Designing an antibody Fv against DIP1286

The target is the UPF0237 protein DIP1286 from Corynebacterium diphtheriae.

Target sequence: MFAIISVTGADHTGIIAAVATKCADLGVNINNVSQTIMDGYFTMILHVSFDDSATDIATIQESMADVEKDQNLVIRIQSQAIFDAMNII

Starting Fv, numbered sequentially along each chain: VH: QVQLVQSGAEVKKPGSSVKVSCKASGGNFVDYIISWVRQAPGQGLEYLGWIYLLASSDKYNEKFKGRVTITADKSTSTAYMELSSLRSEDTAVYYCARVNEDFVTGESYSYWGQGTMVTVSS VL: DVVMTQSPLSLPVTLGQPASISCRSSQSLLHSDGITLLYWFQQRPGQSPRRLIYKVSNRFSGVPDRFSGSGSGTDFTLKISRVEAEDVGVYYCMQSLTGLATFGQGTKLEIK

The two are predicted to dock like this:
């Protein structure tokens, strides 16, 4: 299953490492990454894949809550199907 | 500021091809789906397809299967739509469009190119 | 292919009166995630289309609250509670459930 993960917040060291480590722990493969810093504001968009018999969107979102709290971030995950449907036009 | 700038109007003969460009500014080009839509004179909207570089994905309207090719060049932040085997029915204004979503607020904004008139006449 | 059918195609309305536009899809627009992927667009004369409503009933930012959407499954309605002169144009329903957008034929709203 494919998904889009968005990561936003005030920029600081260790954001990418924390998010990527959590993805690895969850069995979430990172296919592509786009990262931008603007006026001290960090934005990262990840295209990811995972085995949907092993985990799901809700579980990944819940697990990211620890990273959100520890790193002071906003992390959202959407299935690629919903992301595309909401963002094509 | 976000802006989509399309190439100029074209007049084509039946059987030829046209390639319309759409140069995007604002944000990281790969983050956004670039869509192509057309509107024949006095008619409704018709979706051609889209490309999304971050996801390495694209999709095409089945009606145009084999005639439409959508590509993008991230180094120039430019998307392209090529329509081959042109017919008089392909006379339309062709638009590129992009949606920016604010992932924190959930608000989204759409941006449309100015349109490119393609006229197919014998 | 999902077919989107609008009615009426021409809608003359007296200024200040309500307007209602129907849209029917050839199949349910409900995604397995519980989201119904139905949109409304407005195209004013000489302009590119503008988004009005997403997920049946949610207004996009900057859309006046006189616009409202309703419906479920295959039957949807756009209502304008009190038509203003700036509301003249063509209104389209759209679905994105299949990963491509499909538009209705359009409803031309005019002040009579």
């Amino acid at each position: 299953m494919f998904a889009i993960i968005s990561v936003t917040g005030a920029d600081h060291t260790g954001i990418i490492a924390a998010v990527a480590t959590k993805c690895a722990d969850l069995g979430v493969n990172i296919n592509n990454v786009s990262q931008t810093i603007m006026d001290g504001y960090f934005t990262m968009i990840l295209h990811v894949s995972f085995d949907d018999s092993a985990t799901d969107i809700a579980t990944i979102q819940e697990s990211m809550a620890d990273v959100e709290k520890d790193q002071n971030l906003v992390i959202r995950i959407q299935s690629q199907a919903i992301f595309d449907a909401m963002n094509i036009i | 500021q976000v802006q989509l700038v399309q190439s100029g109007a074209e007049v084509k003969k039946p059987g030829s091809s046209v390639k319309v460009s759409c140069k995007a500014s604002g944000g990281n080009f790969v983050d956004y789906i670039i869509s192509w839509v057309r509107q024949a004179p006095g008619q409704g909207l018709e979706y051609l397809g889209w490309i999304y570089l971050l996801a390495s994905s694209d999709k095409y309207n089945e009606k145009f299967k084999g005639r439409v090719t959508i590509t993008a060049d991230k180094s120039t932040s430019t998307a392209y739509m090529e329509l081959s085997s042109l017919r008089s029915e392909d006379t339309a204004v062709y638009y590129c469009a992009r949606v920016n979503e604010d992932f924190v607020t959930g608000e989204s904004y759409s941006y449309w190119g100015q349109g490119t008139m393609v006229t197919v006449s014998s | 292919d999902v077919v989107m059918t609008q009615s009426p195609l021409s809608l003359p309305v007296t200024l200040g009166q309500p307007a209602s536009i129907s849209c029917r899809s050839s199949q349910s627009l409900l995604h397995s995630d519980g989201i119904t992927l139905l949109y409304w667009f407005q195209q004013r004369p000489g302009q590119s289309p503008r988004r009005l409503i997403y997920k049946v009933s949610n207004r996009f930012s900057g859309v006046p609250d006189r616009f409202s959407g309703s419906g479920s499954g295959t039957d949807f309605t756009l209502k304008i509670s009190r038509v203003e002169a700036e509301d003249v144009g063509v209104y389209y329903c759209m679905q994105s459930l299949t990963g491509l957008a499909t538009f209705g034929q359009g409803t031309k709203l005019e002040i009579k």

All structures and binding effects here are computed predictions, not laboratory measurements.

What happens when heavy-chain L54V joins light-chain H31V, S96F and A101V?

Prediction: computed binding goes down sharply. Originally, heavy-chain Leu54 touches target Asn32, Val33 and Ile45, light-chain His31 meets target Ile82, and light-chain Ser96 hydrogen-bonds to the backbone of target Ala85. The candidate cannot be placed reliably, so contacts cannot explain the loss.

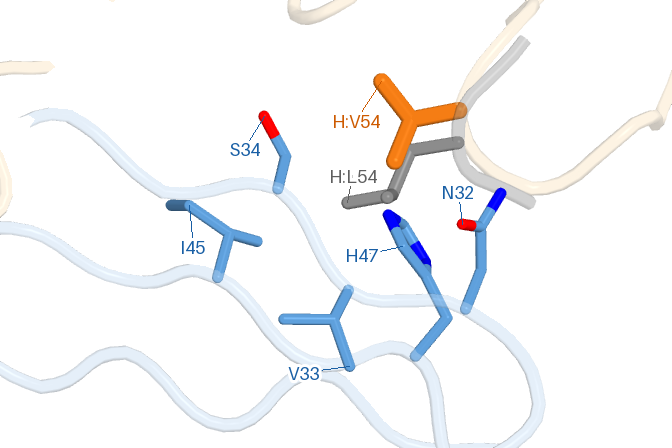
Heavy-chain L54V, old side chain gray and new orange, with target Asn32, Val33 and Ile45 in blue. Only one of the repeated predictions is pictured each time, with dashes for its possible hydrogen bonds; the description keeps to bonds found in a majority of the models.

How do heavy-chain D31L, L54F and E101Q fare?

Prediction: they are predicted to strengthen binding, and this candidate becomes the incumbent. In CDR-H2, Phe54 keeps leucine's contacts and adds target Ile4, Ser34, Leu46 and His47. Heavy-chain Leu31 and Gln101 give up hydrogen bonds to target Ser34 and Asn87, respectively. The ring's wider coverage of the target's strands may outweigh those losses, though no change is isolated.

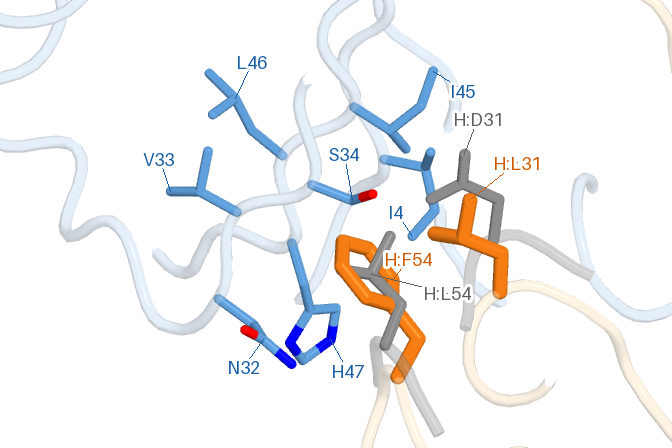
Heavy-chain L54F and D31L with target Ile4, Ser34, Ile45 and His47.

What does light-chain D33E do alone?

Prediction: computed binding holds level, and the incumbent stays. The longer CDR-L1 acid still touches target Ile82 and adds a hydrogen bond to target Ser79, perhaps merely replacing one to water.

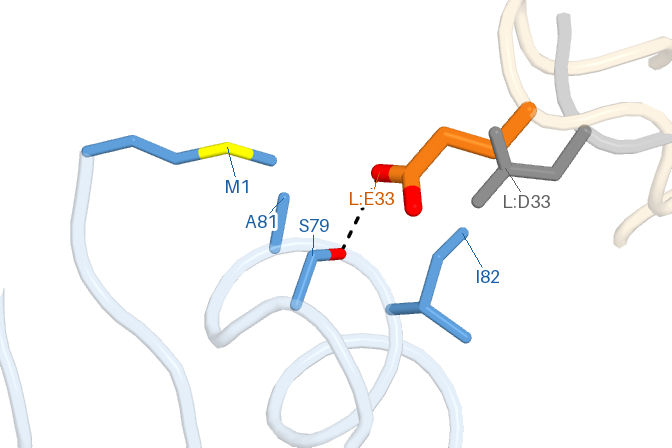
Light-chain D33E with target Ser79 and Ile82.

What about heavy-chain W50N and F54Y with light-chain Y39V?

Prediction: predicted affinity barely moves, so none is kept. Heavy-chain Tyr54 adds hydrogen bonds to the backbone of the target's strands. However, heavy-chain Asn50 loses most of tryptophan's packing against target Asp84 and Ile88, and light-chain Val39 loses the bond to target Ala85. Gains and losses may cancel.

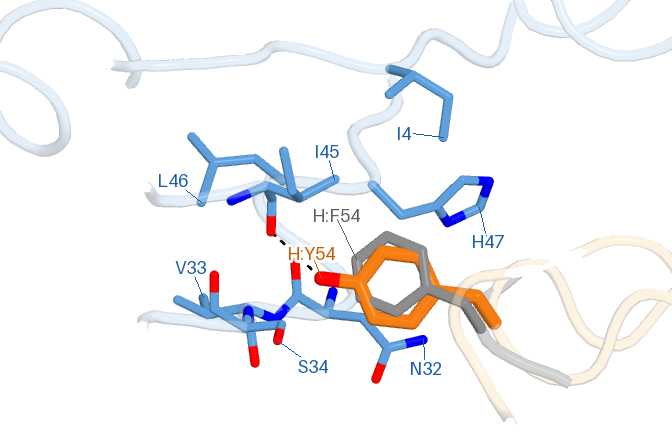
Heavy-chain F54Y with target Asn32, Val33, Ser34 and Ile45.

Where do heavy-chain F54L, A55L and V99T lead?

Prediction: this candidate is expected to be a much weaker binder. Heavy-chain Leu54 covers less of the strands, Leu55 leaves target His47, and Thr99 in CDR-H3 loses target Ile89. The pose shifts, and heavy-chain Ser35 loses its hydrogen bond to the backbone of target Ile88, suggesting that the disruption spreads.

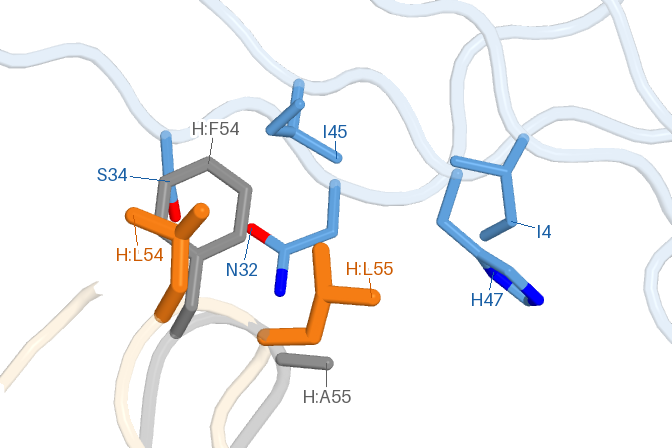
Heavy-chain F54L and A55L with target Asn32, Ile45 and His47, the old binder laid onto the new pose.

What follows from heavy-chain A55N and V99S with light-chain M94A and A101M?

Prediction: predicted affinity falls steeply. Heavy-chain Ser99 hydrogen-bonds to target Asn87 and light-chain Met101 reaches target Ile88, but the packing of heavy-chain Val99 and light-chain Met94 around target Ile89 disappears. That nonpolar side chain probably needs its hydrophobic enclosure.

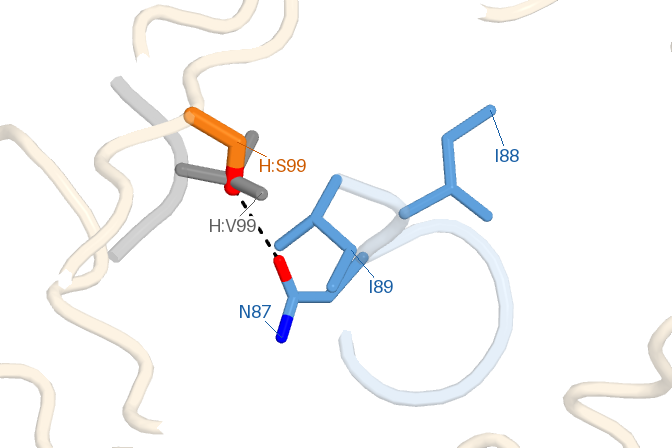
Heavy-chain V99S with target Asn87, Ile88 and Ile89.

How does light-chain I35M compare?

Prediction: there is a slight predicted loss. Methionine still meets target Ile82, but neighboring light-chain Leu37 loses target Ala85. The stiffer isoleucine may seat CDR-L1 better against this helix.

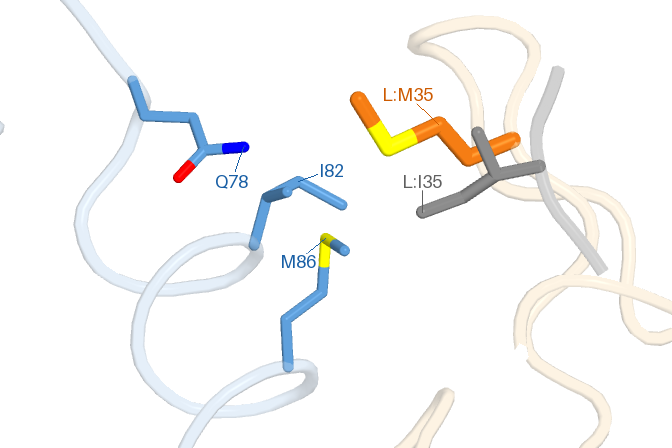
Light-chain I35M with target Ile82 and Met86.

What comes of heavy-chain Y52S and A55L with light-chain D33S?

Prediction: together they are predicted to weaken binding. Heavy-chain Leu55 gains target Gln80 and Phe83, but heavy-chain Ser52 loses the ring's contact with that phenylalanine, and light-chain Ser33 only grazes target Ile82. The serines may be too short to cover the helix.

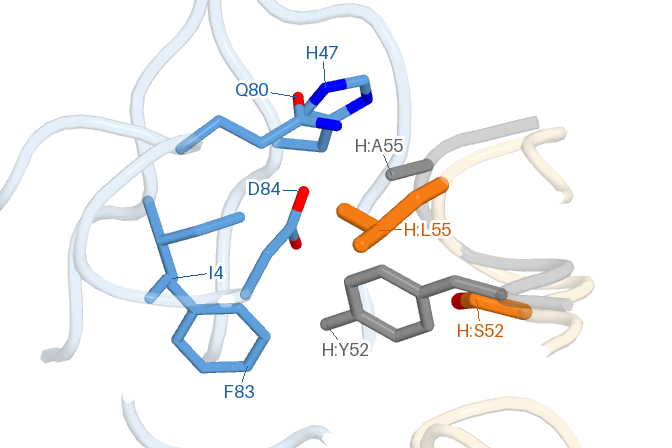
Heavy-chain A55L and Y52S with target His47, Gln80 and Phe83.

What if heavy-chain Y52F accompanies light-chain D33E, F60D and T98N?

Prediction: computed binding goes up slightly, and all four changes enter the incumbent. Heavy-chain Phe52 keeps a ring against target Phe83, while light-chain Glu33 bonds to target Ser79. Light-chain positions 60 and 98 make no lasting contact before or after, but light-chain Arg51 gains a hydrogen bond to the backbone of target Ile89. No single change can take the credit.

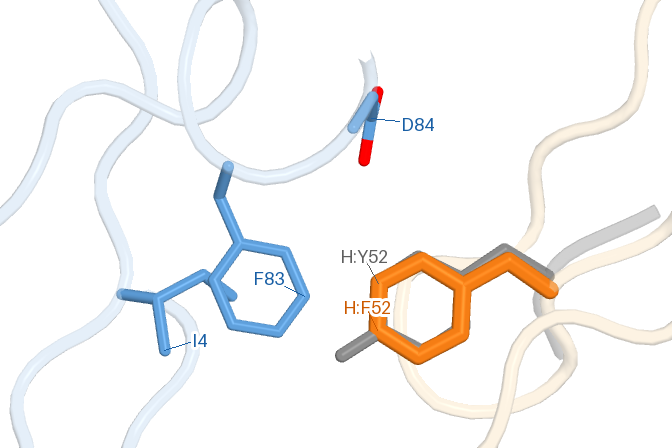
Heavy-chain Y52F with target Ile4, Phe83 and Asp84.

What is the effect of heavy-chain Y109K?

Prediction: predicted affinity rises slightly, making this the incumbent. Neither tyrosine nor lysine at this CDR-H3 position steadily touches the target, so contacts leave the gain unexplained.

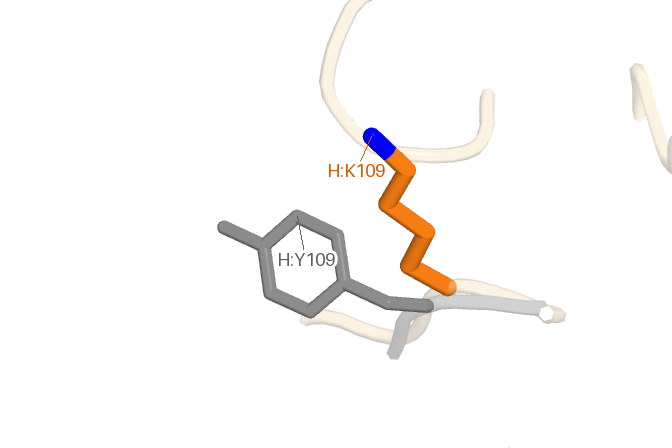
Heavy-chain Y109K, with no target residue close enough to draw.

How does heavy-chain F103M fare with light-chain I35F and S96M?

Prediction: computed binding is essentially unchanged, and the incumbent stays. Flexible Met103 in CDR-H3 leaves target Ile45 but reaches Ile4, Arg76, Ile77, Gln78 and Phe83. Light-chain Phe35 trades target Met86 for Ala81 and Ala85, while light-chain Met96 loses serine's bond to the target backbone, possibly offsetting the added packing.

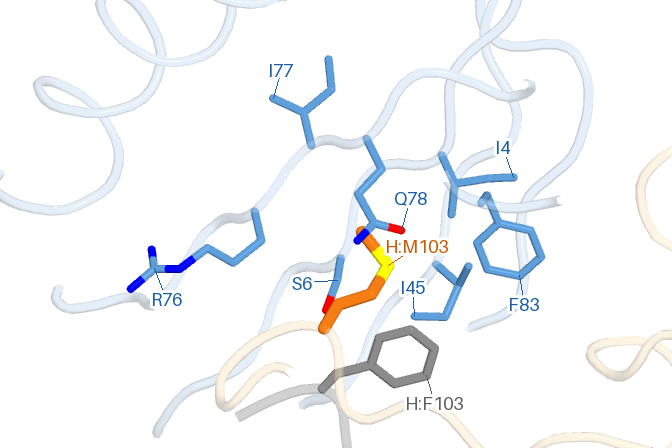
Heavy-chain F103M with target Ser6, Ile45, Arg76 and Phe83.

What about heavy-chain I33L and F54R with light-chain E33D?

Prediction: the result is a large predicted loss. Heavy-chain Leu33 keeps isoleucine's partners, and light-chain Asp33 loses the bond to target Ser79, which earlier made little difference. Heavy-chain Arg54 adds hydrogen bonds but loses target Ile4. Burying its charge beside target Val33 and Ile45 is a plausible cost, though untested alone.

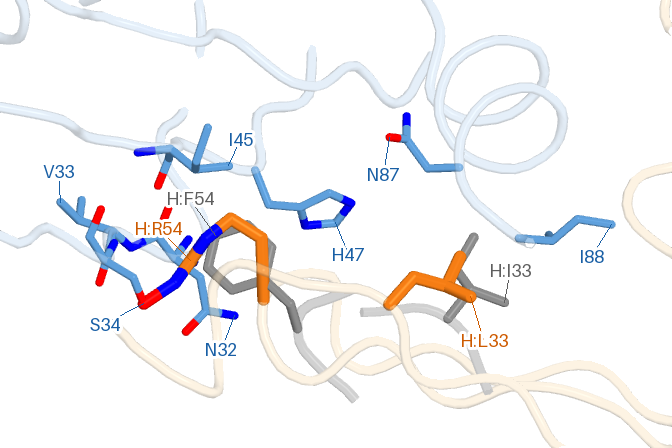
Heavy-chain F54R and I33L with target Asn32, Ile45, Asn87 and Ile88.

What do heavy-chain F103Y and V104I do with light-chain L100I?

Prediction: expected binding stays about the same, so none is carried forward. In CDR-H3, Tyr103 keeps target Ser6 and Ile45 and adds Phe83, while Ile104 keeps target Thr8 but loses Tyr41. Light-chain position 100 still only brushes target Ile88. These conservative changes seem to trade comparable contacts.

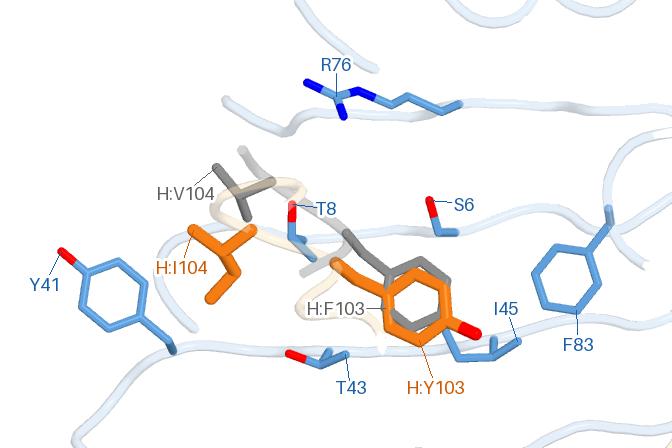
Heavy-chain F103Y and V104I with target Ser6, Thr8, Tyr41 and Ile45.

And heavy-chain F103Y with light-chain E33V, L37V and A101I?

Prediction: computed binding goes far down. Heavy-chain Tyr103 keeps phenylalanine's contacts and was tolerated before, which points toward the light chain. There, Val33 loses the bond to target Ser79, Val37 largely withdraws from target Ile82, Ala85 and Met86, and Ile101 presses against target Ile88 and Ile89. Heavy-chain Tyr47 loses both of those isoleucines, suggesting crowding.

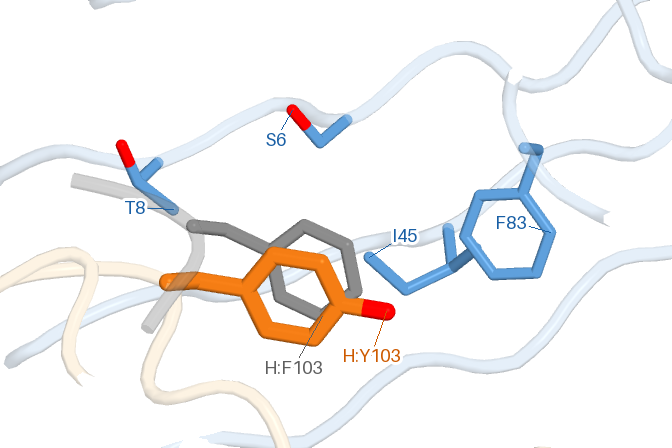
Heavy-chain F103Y with target Ser6, Thr8, Ile45 and Phe83.

What does heavy-chain F52Y do alone?

Prediction: predicted affinity holds steady, and the incumbent remains. Tyrosine loses target Ile4 but keeps Phe83, so either ring appears to serve.

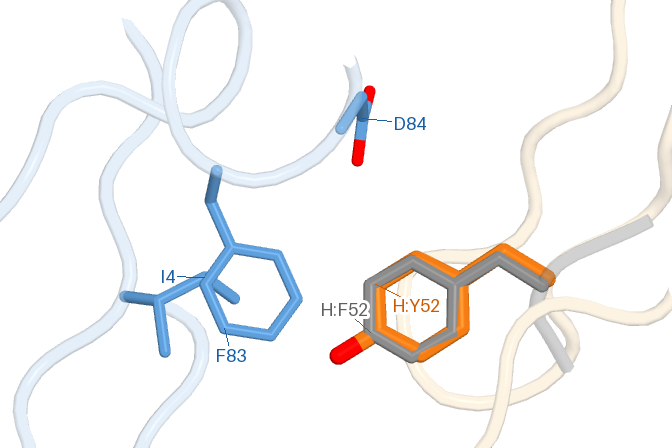
Heavy-chain F52Y with target Ile4 and Phe83.

The best design overall carries heavy-chain D31L, Y52F, L54F, E101Q and Y109K with light-chain D33E, F60D and T98N. It has a confidently modelled interface and is expected to be a much stronger binder than the starting Fv.

Final sequence: VH: QVQLVQSGAEVKKPGSSVKVSCKASGGNFVLYIISWVRQAPGQGLEYLGWIFLFASSDKYNEKFKGRVTITADKSTSTAYMELSSLRSEDTAVYYCARVNQDFVTGESKSYWGQGTMVTVSS VL: DVVMTQSPLSLPVTLGQPASISCRSSQSLLHSEGITLLYWFQQRPGQSPRRLIYKVSNRDSGVPDRFSGSGSGTDFTLKISRVEAEDVGVYYCMQSLNGLATFGQGTKLEIK

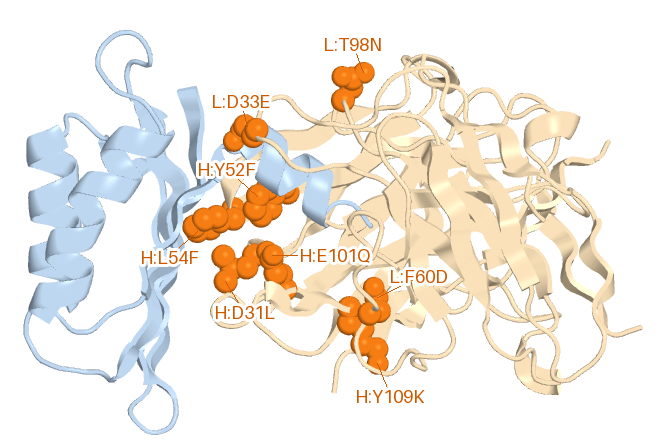
The final complex, target pale blue and binder pale orange, with side chains that differ from the start as orange spheres.

Against the target's strands, the predictions favor an uncharged aromatic ring at heavy-chain position 54, supported by largely nonpolar side chains at heavy-chain 103 and 104. Along the helix, they favor a ring at heavy-chain 52 against target Phe83, and light-chain Ile35 and Leu37 over target Ile82 and Met86. Around target Ile88 and Ile89, they favor keeping the hydrophobic lining of heavy-chain Tyr47 and Val99 and light-chain Met94, plus the hydrogen bond from heavy-chain Ser35.

The predictions disfavor arginine at heavy-chain 54, polar replacements for heavy-chain Val99, and enlarging heavy-chain Ala55 or light-chain Ala101, although each warning rests on combined changes. Extra hydrogen bonds bring no dependable predicted gain, and close nonpolar packing appears to matter more.